Mutations in a nanobody designed against a bacterial rhodanese domain-containing protein

The target was a bacterial rhodanese domain-containing protein, or possibly one domain of it: MQAPPVHQRDFIMVFRNILPLVMNLESISTEELNGILAQENVHVFDMNDSSRWQQTHIPGAQNLDPNSISESDLNADKNSTLVFYCSNPMCRKAPNAAKKVKGMGFNDVRVLSAGITGWMSDGYEVEAA

The starting nanobody (VHH), numbered sequentially like the target, was: QVQLVESGGGLAKPGGSLRLSCVATGTIDSLYIMGWYRQAPGKDRELVAEISSRGRTKYADSVKGRFTISRDDAKNAVYLQMSDLKSEDTAVYYCNILEFLPVDDDFKIYDYWGQGTRVTVSS

In silico complex, binder last:
């Protein structure tokens, strides 16, 4: 008996959070992030290339270079909610940045594993620069 | 290679109803949004309704309460139920799929369009 085929779309939806899970990082869903996005204590960081951020990003997201993040770049107190994302659930840039930032002593660091592609495909608004 | 086939357009009287259907051929392996756009003569194409991969909907203000979008992923189909039609709804209606394809640490956006189905609302 042969199992029905699994589309990449179905795999992405089911396994979105596998990278944060195996890296002992907290994740956040697109729905939850959309619900808190306007709060002053929530800071969203886009780990995509500058040209991609300019084309499309989560409203208010700041573009940072994942390879050179410093504590001052974050411009947030240690109890702020910091959310990192890149392109899709298999992108390692955001989990890697989140791990570095946790190491700096930030208490609430989360990864949006869906990335910008999951954000857009879930139907949420975007900005351009 | 995805192809979209619209149907259900035609002539309606003001206050009438039509149901548009769109079926995608081929396989879409990534996440995607489905939608309906319309273009009246001499005007730009505008969003009518869209429905996300998780079922979230958006509607143009001009059609809220009158039009309903739905999708059937088993059939790769999207539908637009149009009620209380008005003359300003006259346009060619286009089915659209916007696919977000992950590629390594990046992505590509693919934008698929049907050929359109004409809706005419006149007394």
């Amino acid at each position: 008996m042969q199992a029905p085929p699994v589309h990449q779309r179905d795999f992405i939806m089911v396994f979105r959070n596998i990278l944060p899970l195996v890296m002992n990082l907290e994740s956040i869903s697109t729905e939850e992030l959309n619900g808190i996005l306007a709060q002053e204590n929530v800071h969203v960081f886009d780990m995509n290339d500058s040209s991609r951020w300019q084309q499309t990003h989560i409203p208010g997201a700041q573009n940072l270079d994942p390879n050179s993040i410093s504590e001052s770049d974050l411009n947030a107190d240690k109890n702020s909610t910091l959310v990192f994302y890149c392109s899709n659930p298999m992108c390692r840039k955001a989990p890697n940045a989140a791990k570095k930032v946790k190491g700096m002593g930030f208490n609430d660091v989360r990864v949006l594993s869906a990335g910008i592609t999951g954000w857009m495909s879930d139907g949420y608004e975007v900005e351009a620069a | 290679q995805v192809q979209l086939v619209e149907s259900g357009g035609g002539l309606a009287k003001p206050g009438g109803s039509l149901r548009l259907s769109c079926v995608a051929t081929g396989t879409i392996d990534s996440l995607y949004i489905m939608g309906w756009y319309r273009q009246a003569p001499g005007k730009d194409r505008e969003l009518v309704a869209e429905i996300s991969s998780r079922g979230r909907t958006k509607y143009a203000d001009s059609v809220k309460g009158r039009f309903t979008i739905s999708r059937d992923d088993a059939k790769n189909a999207v539908y637009l139920q149009m009620s209380d039609l008005k003359s300003e709804d006259t346009a060619v209606y286009y089915c659209n799929i916007l696919e977000f394809l992950p590629v390594d640490d990046d992505f590509k956006i693919y934008d698929y369009w049907g050929q359109g189905t004409r809706v005419t609302v006149s007394s």

All structures and binding outcomes described here were predicted by computation, and none was measured in an assay.

Mutant 1 introduced S30N/F107Y into the starting design and was a predicted upgrade to binding. In CDR1, S30 had only grazed target R9, whereas N30 hydrogen-bonded to target Q8, perhaps through the longer reach of its amide. In CDR3, Y107 retained the phenylalanine's backbone hydrogen bond to target R52 and its packing against target R52, I116, T117 and M120, though not S87. Binder L31 lost contact with target I12. The new hydrogen bond was a plausible source of the gain, but neither mutation was tested alone. This mutant became the incumbent.

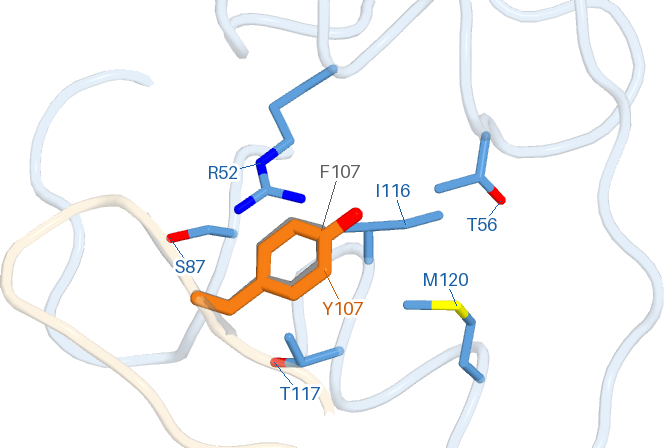
F107Y beside target R52, I116, T117 and M120, with the old side chain in gray, the new one in orange and target residues in blue. Dashes in these pictures mark polar contacts in a single prediction; the description keeps to bonds found in a majority of the models.

Mutant 2, S53D/R56Y, yielded a binder predicted to grip the target far less firmly than the incumbent did. In CDR2, S53 had hydrogen-bonded to the backbone of target S121 and to target D122, while R56 had bonded to the backbone of target G123 and lain against Y124. The mutant had no reliable pose, so its contacts could not be read. An aspartate beside target D122 might have been repelled, although the tyrosine could also have contributed. Both mutations were discarded.

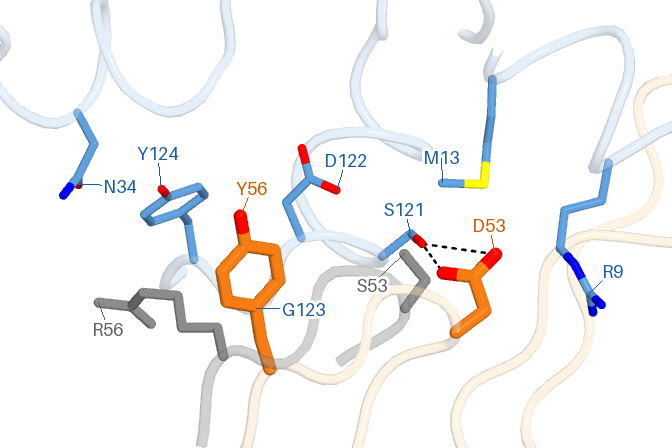
S53D/R56Y with target S121, D122, G123 and Y124.

For mutant 3, N30K/Y107P, predicted binding was severely impaired. No dependable pose emerged, and the incumbent stood. The mutations replaced both the amide that had bonded to target Q8 and the ring that had rested against target R52, I116, T117 and M120. Proline has neither an aromatic surface nor a backbone NH, making it a likely culprit, but a lysine near target R9 might also have been unfavorable.

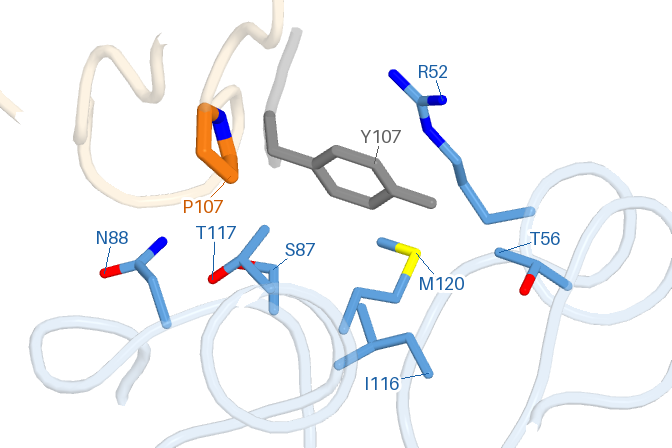
Y107P laid onto the earlier design's pose, with target R52, I116, T117 and M120.

Mutant 4, T27F/N30E, amounted to a downgrade in predicted binding and was not kept. CDR1 position 27 stayed peripheral, brushing target H7 as threonine and target Q8 as phenylalanine. E30 gave up the hydrogen bond to target Q8 and instead packed against target R9, I12 and M13. Meanwhile, binder D29 lost its backbone hydrogen bond with target R9, and binder L31 lost contact with target R9 and M13. A carboxylate beside hydrophobic side chains was probably poor compensation.

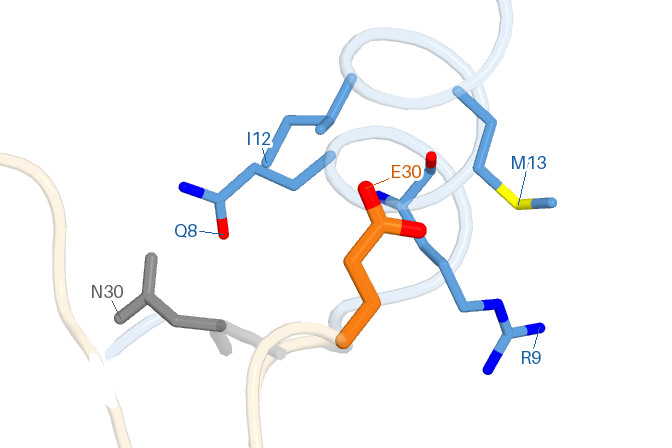
N30E with target Q8, R9, I12 and M13, the old binder laid onto the new pose.

Mutant 5, Y32F/R54Y/D105P, produced a binder with a much weaker predicted hold than the incumbent's. It could not be placed with confidence and was dropped. In CDR1, Y32 had packed against target R9. In CDR2, R54 had contacted target M13 and formed a salt bridge with target D122. In CDR3, D105 had made a backbone hydrogen bond to target S87, packed against C91 and paired with K93. Removing both salt bridges while constraining CDR3 with proline could explain the result, though no single mutation could be blamed.

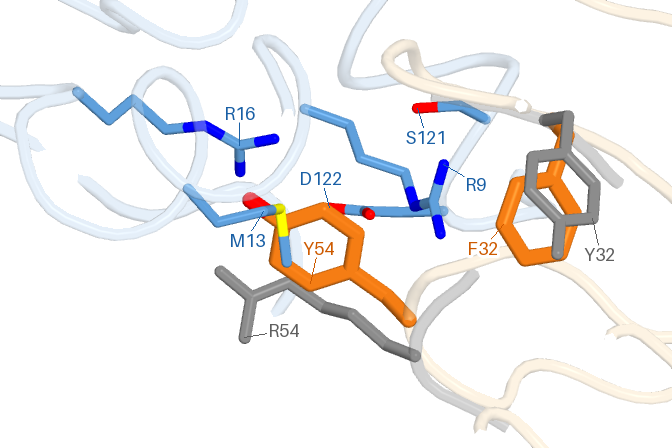
R54Y and Y32F laid onto the earlier design's pose, with target R9, M13, R16 and D122.

In mutant 6, I28L/S53N, predicted binding was improved. In CDR1, L28 preserved the isoleucine's backbone hydrogen bond to target R9. N53 kept the backbone-to-backbone bond with target S121 and packed against that residue, while giving up the serine's other hydrogen bonds to target S121 and D122. The neutral amide may have fitted this spot more snugly, but the contacts did not clearly account for the gain. Both mutations entered the incumbent.

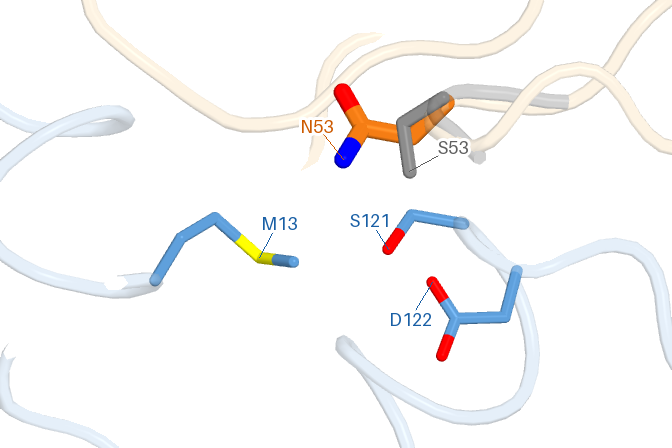
S53N with target M13, S121 and D122.

Mutant 7, L98R/V103L/D104G, was a step up in predicted binding. All three mutations lay in CDR3. Position 98 had no persistent target contact before or after, L103 just reached target N88 where valine had made no stable contact, and G104 kept the aspartate's backbone hydrogen bond to target N88. Binder D106 lost its backbone bond to target S87. These contacts left the improvement unexplained, although glycine might have eased the loop's conformation or thinned its cluster of negative charges. The mutant became the new incumbent.

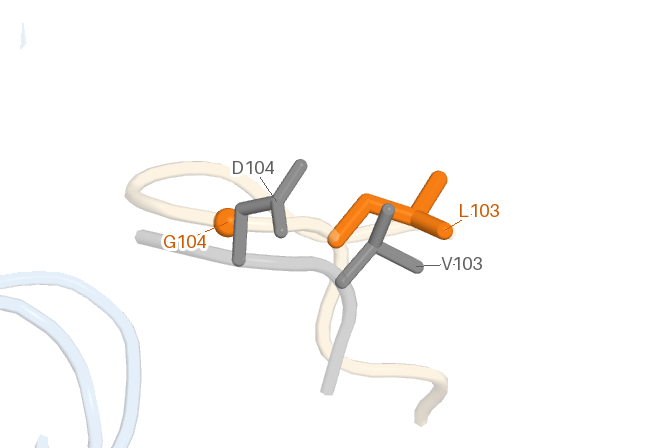
D104G and V103L, with no target residue close enough to be drawn.

Mutant 8, R56L/L103R, gave a binder expected to grip about as firmly as the incumbent. L56 packed against target Y124 as the arginine had, suggesting that an aliphatic surface sufficed there. R103 lost the leucine's marginal contact with target N88. Binder R54 left the vicinity of the like-charged target R16 and gained a salt bridge with target E31, without a net benefit. The incumbent was retained.

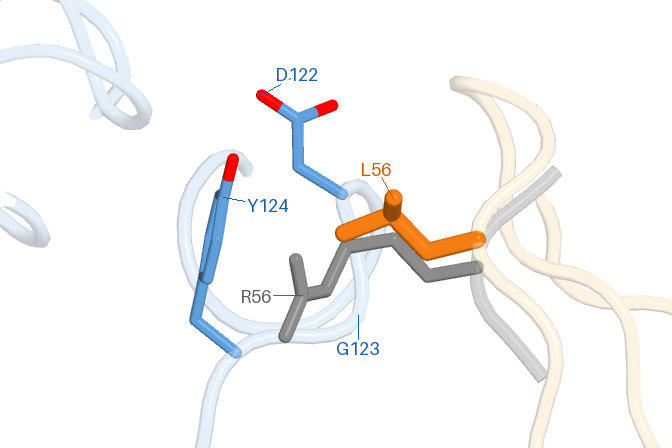
R56L with target D122, G123 and Y124.

With mutant 9, D29Y/G55R, predicted binding was essentially unchanged. D29 had lightly touched target Q8, and neither Y29 in CDR1 nor R55 in CDR2 engaged the target steadily. The pose nevertheless shifted. Binder Y32 gained packing against target M120 and V126 and a hydrogen bond to the backbone of target Y124, while binder L31 and I33 left target S121 and binder S52 lost its bond to the backbone of target D122. Gains and losses apparently cancelled, and the mutations were not adopted.

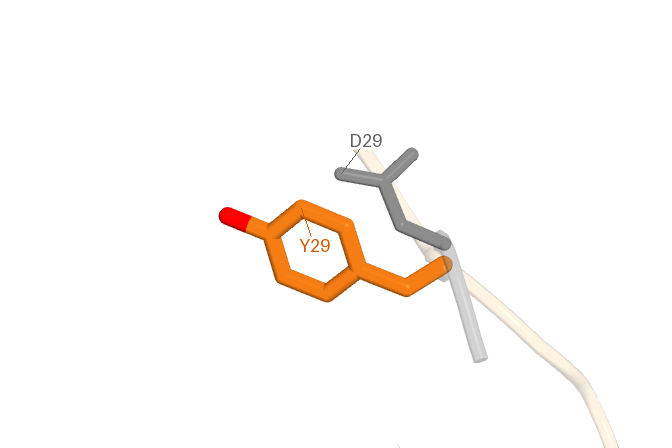
D29Y with the old binder laid onto the new pose and no target residue close enough to be drawn.

Mutant 10, D29Y/K108E, was neutral for predicted binding. In CDR3, K108 had made no lasting target contact, whereas the oppositely charged E108 formed a salt bridge with target R52. Y29 again sat clear of the target, and the pose shifted with the same exchange of contacts as in mutant 9, implicating the shared D29Y in that movement. The added salt bridge brought no evident advantage in this combination, so the incumbent remained.

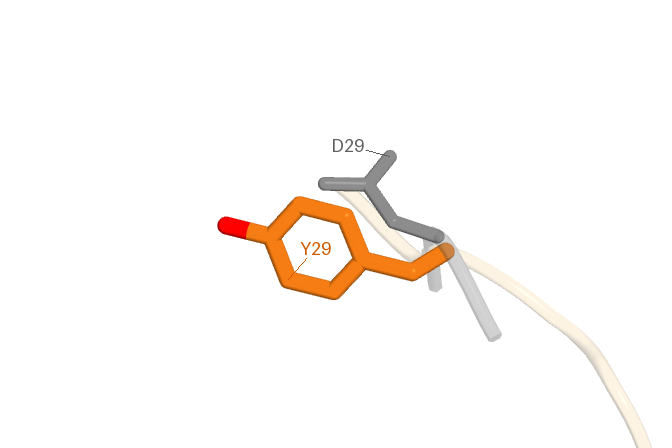
D29Y, the old binder laid onto the new pose, with no target residue near enough to show.

Mutant 11, R56K/P102L, yielded a binder whose modelled grip roughly matched the incumbent's. K56 kept the contact with target Y124 and added G123. In CDR3, P102 had packed against target N88, and the larger L102 also reached target I12 and T117. Binder I109 gained contact with target M120. The extra packing may have been offset by the loss of proline's rigidity, and neither mutation was carried forward.

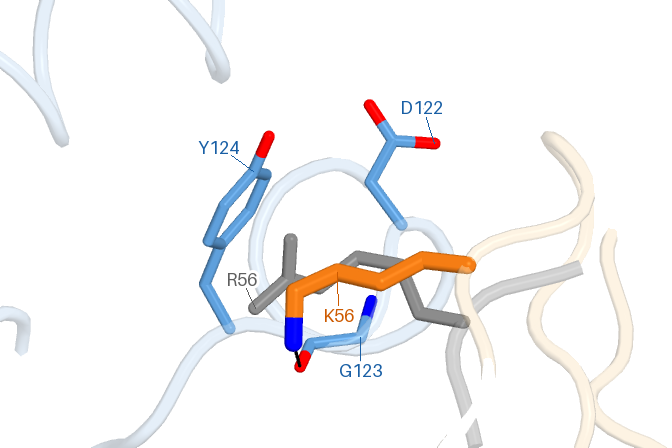
R56K with target D122, G123 and Y124.

For mutant 12, D105L/D106N, computed binding was greatly impaired. No credible pose was obtained, and the mutant was set aside. In the incumbent, D105 had made a backbone hydrogen bond to target S87 and packed against target C91 and K93, and D106 had formed a salt bridge with target R52. Both replacements were uncharged, which suggested that this basic patch of the target favored acidic partners at one or both positions.

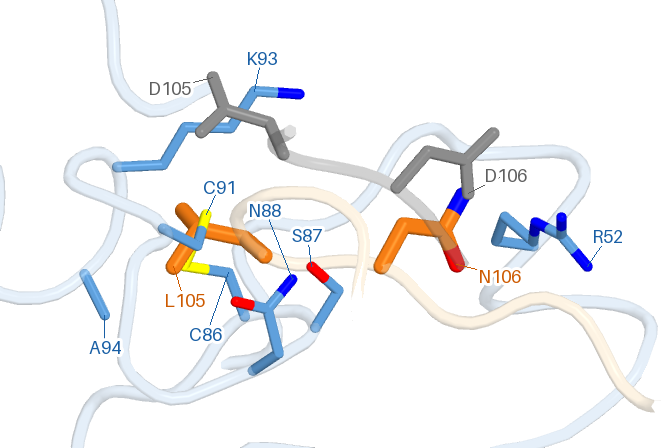
D105L/D106N laid onto the earlier design's pose, with target R52, S87, C91 and K93.

Mutant 13, N53G/D106P, represented a large predicted downgrade and was rejected. G53 lost the backbone hydrogen bond with target S121 and scarcely touched it. P106 packed against target S87 in place of the salt bridge with target R52. The pose shifted, separating binder F100 from target T117, and binder P102 and G104 from target N88. New contacts from binder Y32, R56 and P102 to target R9, G123 and I12, respectively, did not compensate. Disruption of the CDR3 anchor seemed a likely cause, although CDR2 had been loosened too.

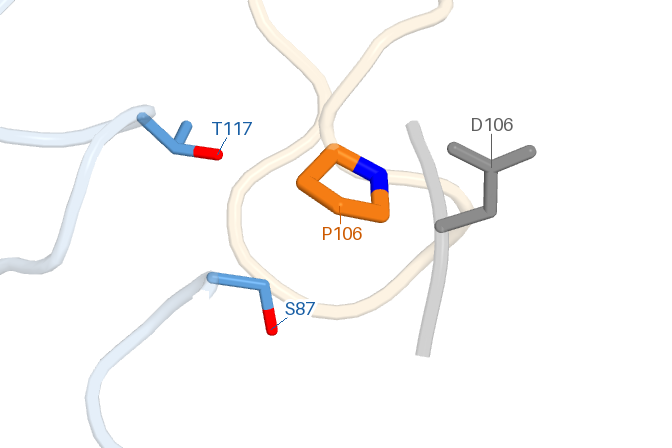
D106P with target S87 and T117, the old binder laid onto the new pose.

Mutant 14, L31M/N53T, gave a binder predicted to hold the target about as tightly as the incumbent. In CDR1, M31 kept the leucine's contact with target S121 and extended to target I12 and R16. T53 lost the backbone hydrogen bond and only skimmed target S121. Binder I33 also left target S121, while framework N76 met target P5. The methionine's reach may have balanced these losses, and the backbone bond at position 53 appeared dispensable in this setting. The incumbent was kept.

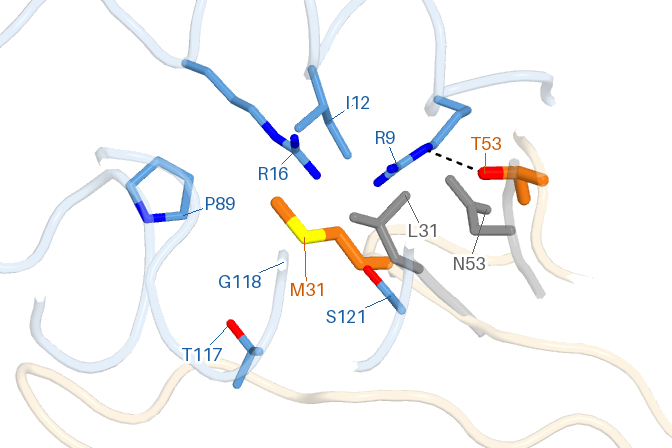
L31M/N53T with target I12, R16 and S121.

In mutant 15, D29H/L31T/R54Y, predicted binding was impaired. H29 lost the aspartate's faint contact with target Q8, the smaller T31 hardly reached target S121, and binder N53 stopped packing against S121. Y54 stayed against target D122 but lost target M13. Although it removed a positive charge near target R16, the reduced packing around target S121 and M13 probably mattered more. These mutations were not retained.

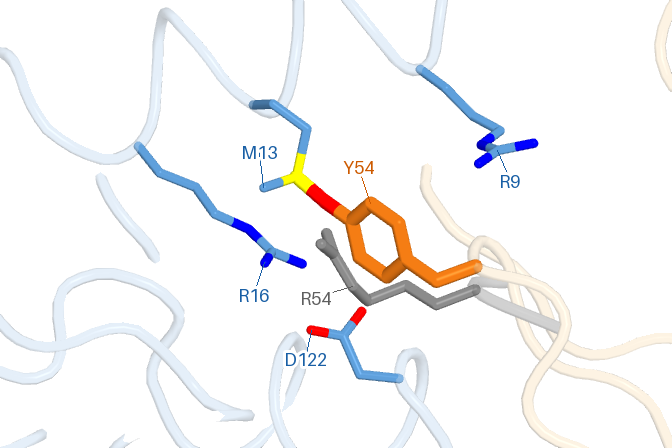
R54Y with target R9, M13, R16 and D122.

The best design overall was mutant 7, which carried I28L/S30N/S53N/L98R/V103L/D104G/F107Y. It had a confidently modelled interface and was predicted to bind far better than the starting nanobody.

Its sequence was: QVQLVESGGGLAKPGGSLRLSCVATGTLDNLYIMGWYRQAPGKDRELVAEISNRGRTKYADSVKGRFTISRDDAKNAVYLQMSDLKSEDTAVYYCNIREFLPLGDDYKIYDYWGQGTRVTVSS

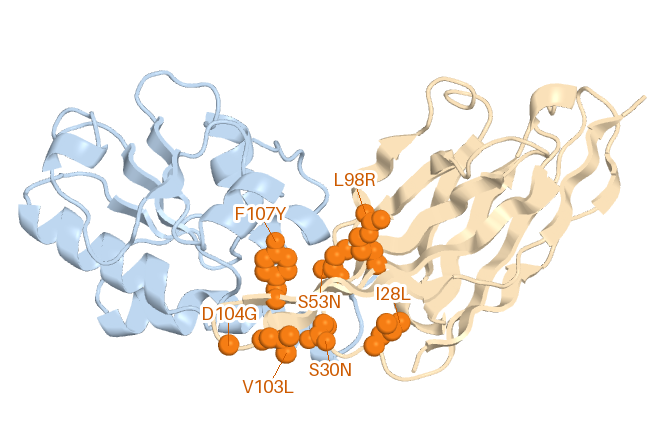
The final complex, with the target in pale blue, the binder in pale orange and side chains that differ from the start as orange spheres.

Taken together, the predictions favored a binder anchored through CDR3 and CDR2. In CDR3, they favored aspartates at 105 and 106, facing target K93 and R52, and aromatic rings at 100 and 107, covering target T117 and M120. Position 104 bonded to target N88 through its backbone and needed no side chain. Around target S121 and D122, the preferred arrangement was a sizeable hydrophobic residue at binder position 31, supported by I33, with serine at 52, a neutral polar residue such as asparagine at 53 and arginine at 54. Binder K58 paired with target E125, and position 56 accepted arginine, lysine or leucine against target Y124. Binder I33, S52, K58 and F100 were never varied, so their roles rested on contacts alone.

The predictions disfavored mutants that removed the charge at binder position 105 or 106, put proline at 105 to 107, or carried aspartate or glycine at 53, tyrosine at 54 or 56, threonine at 31, or a charged residue at 30. Each of these came with other mutations, so the individual warnings remained inferences. Additional peripheral contacts, even a new salt bridge, did not by themselves guarantee stronger predicted binding.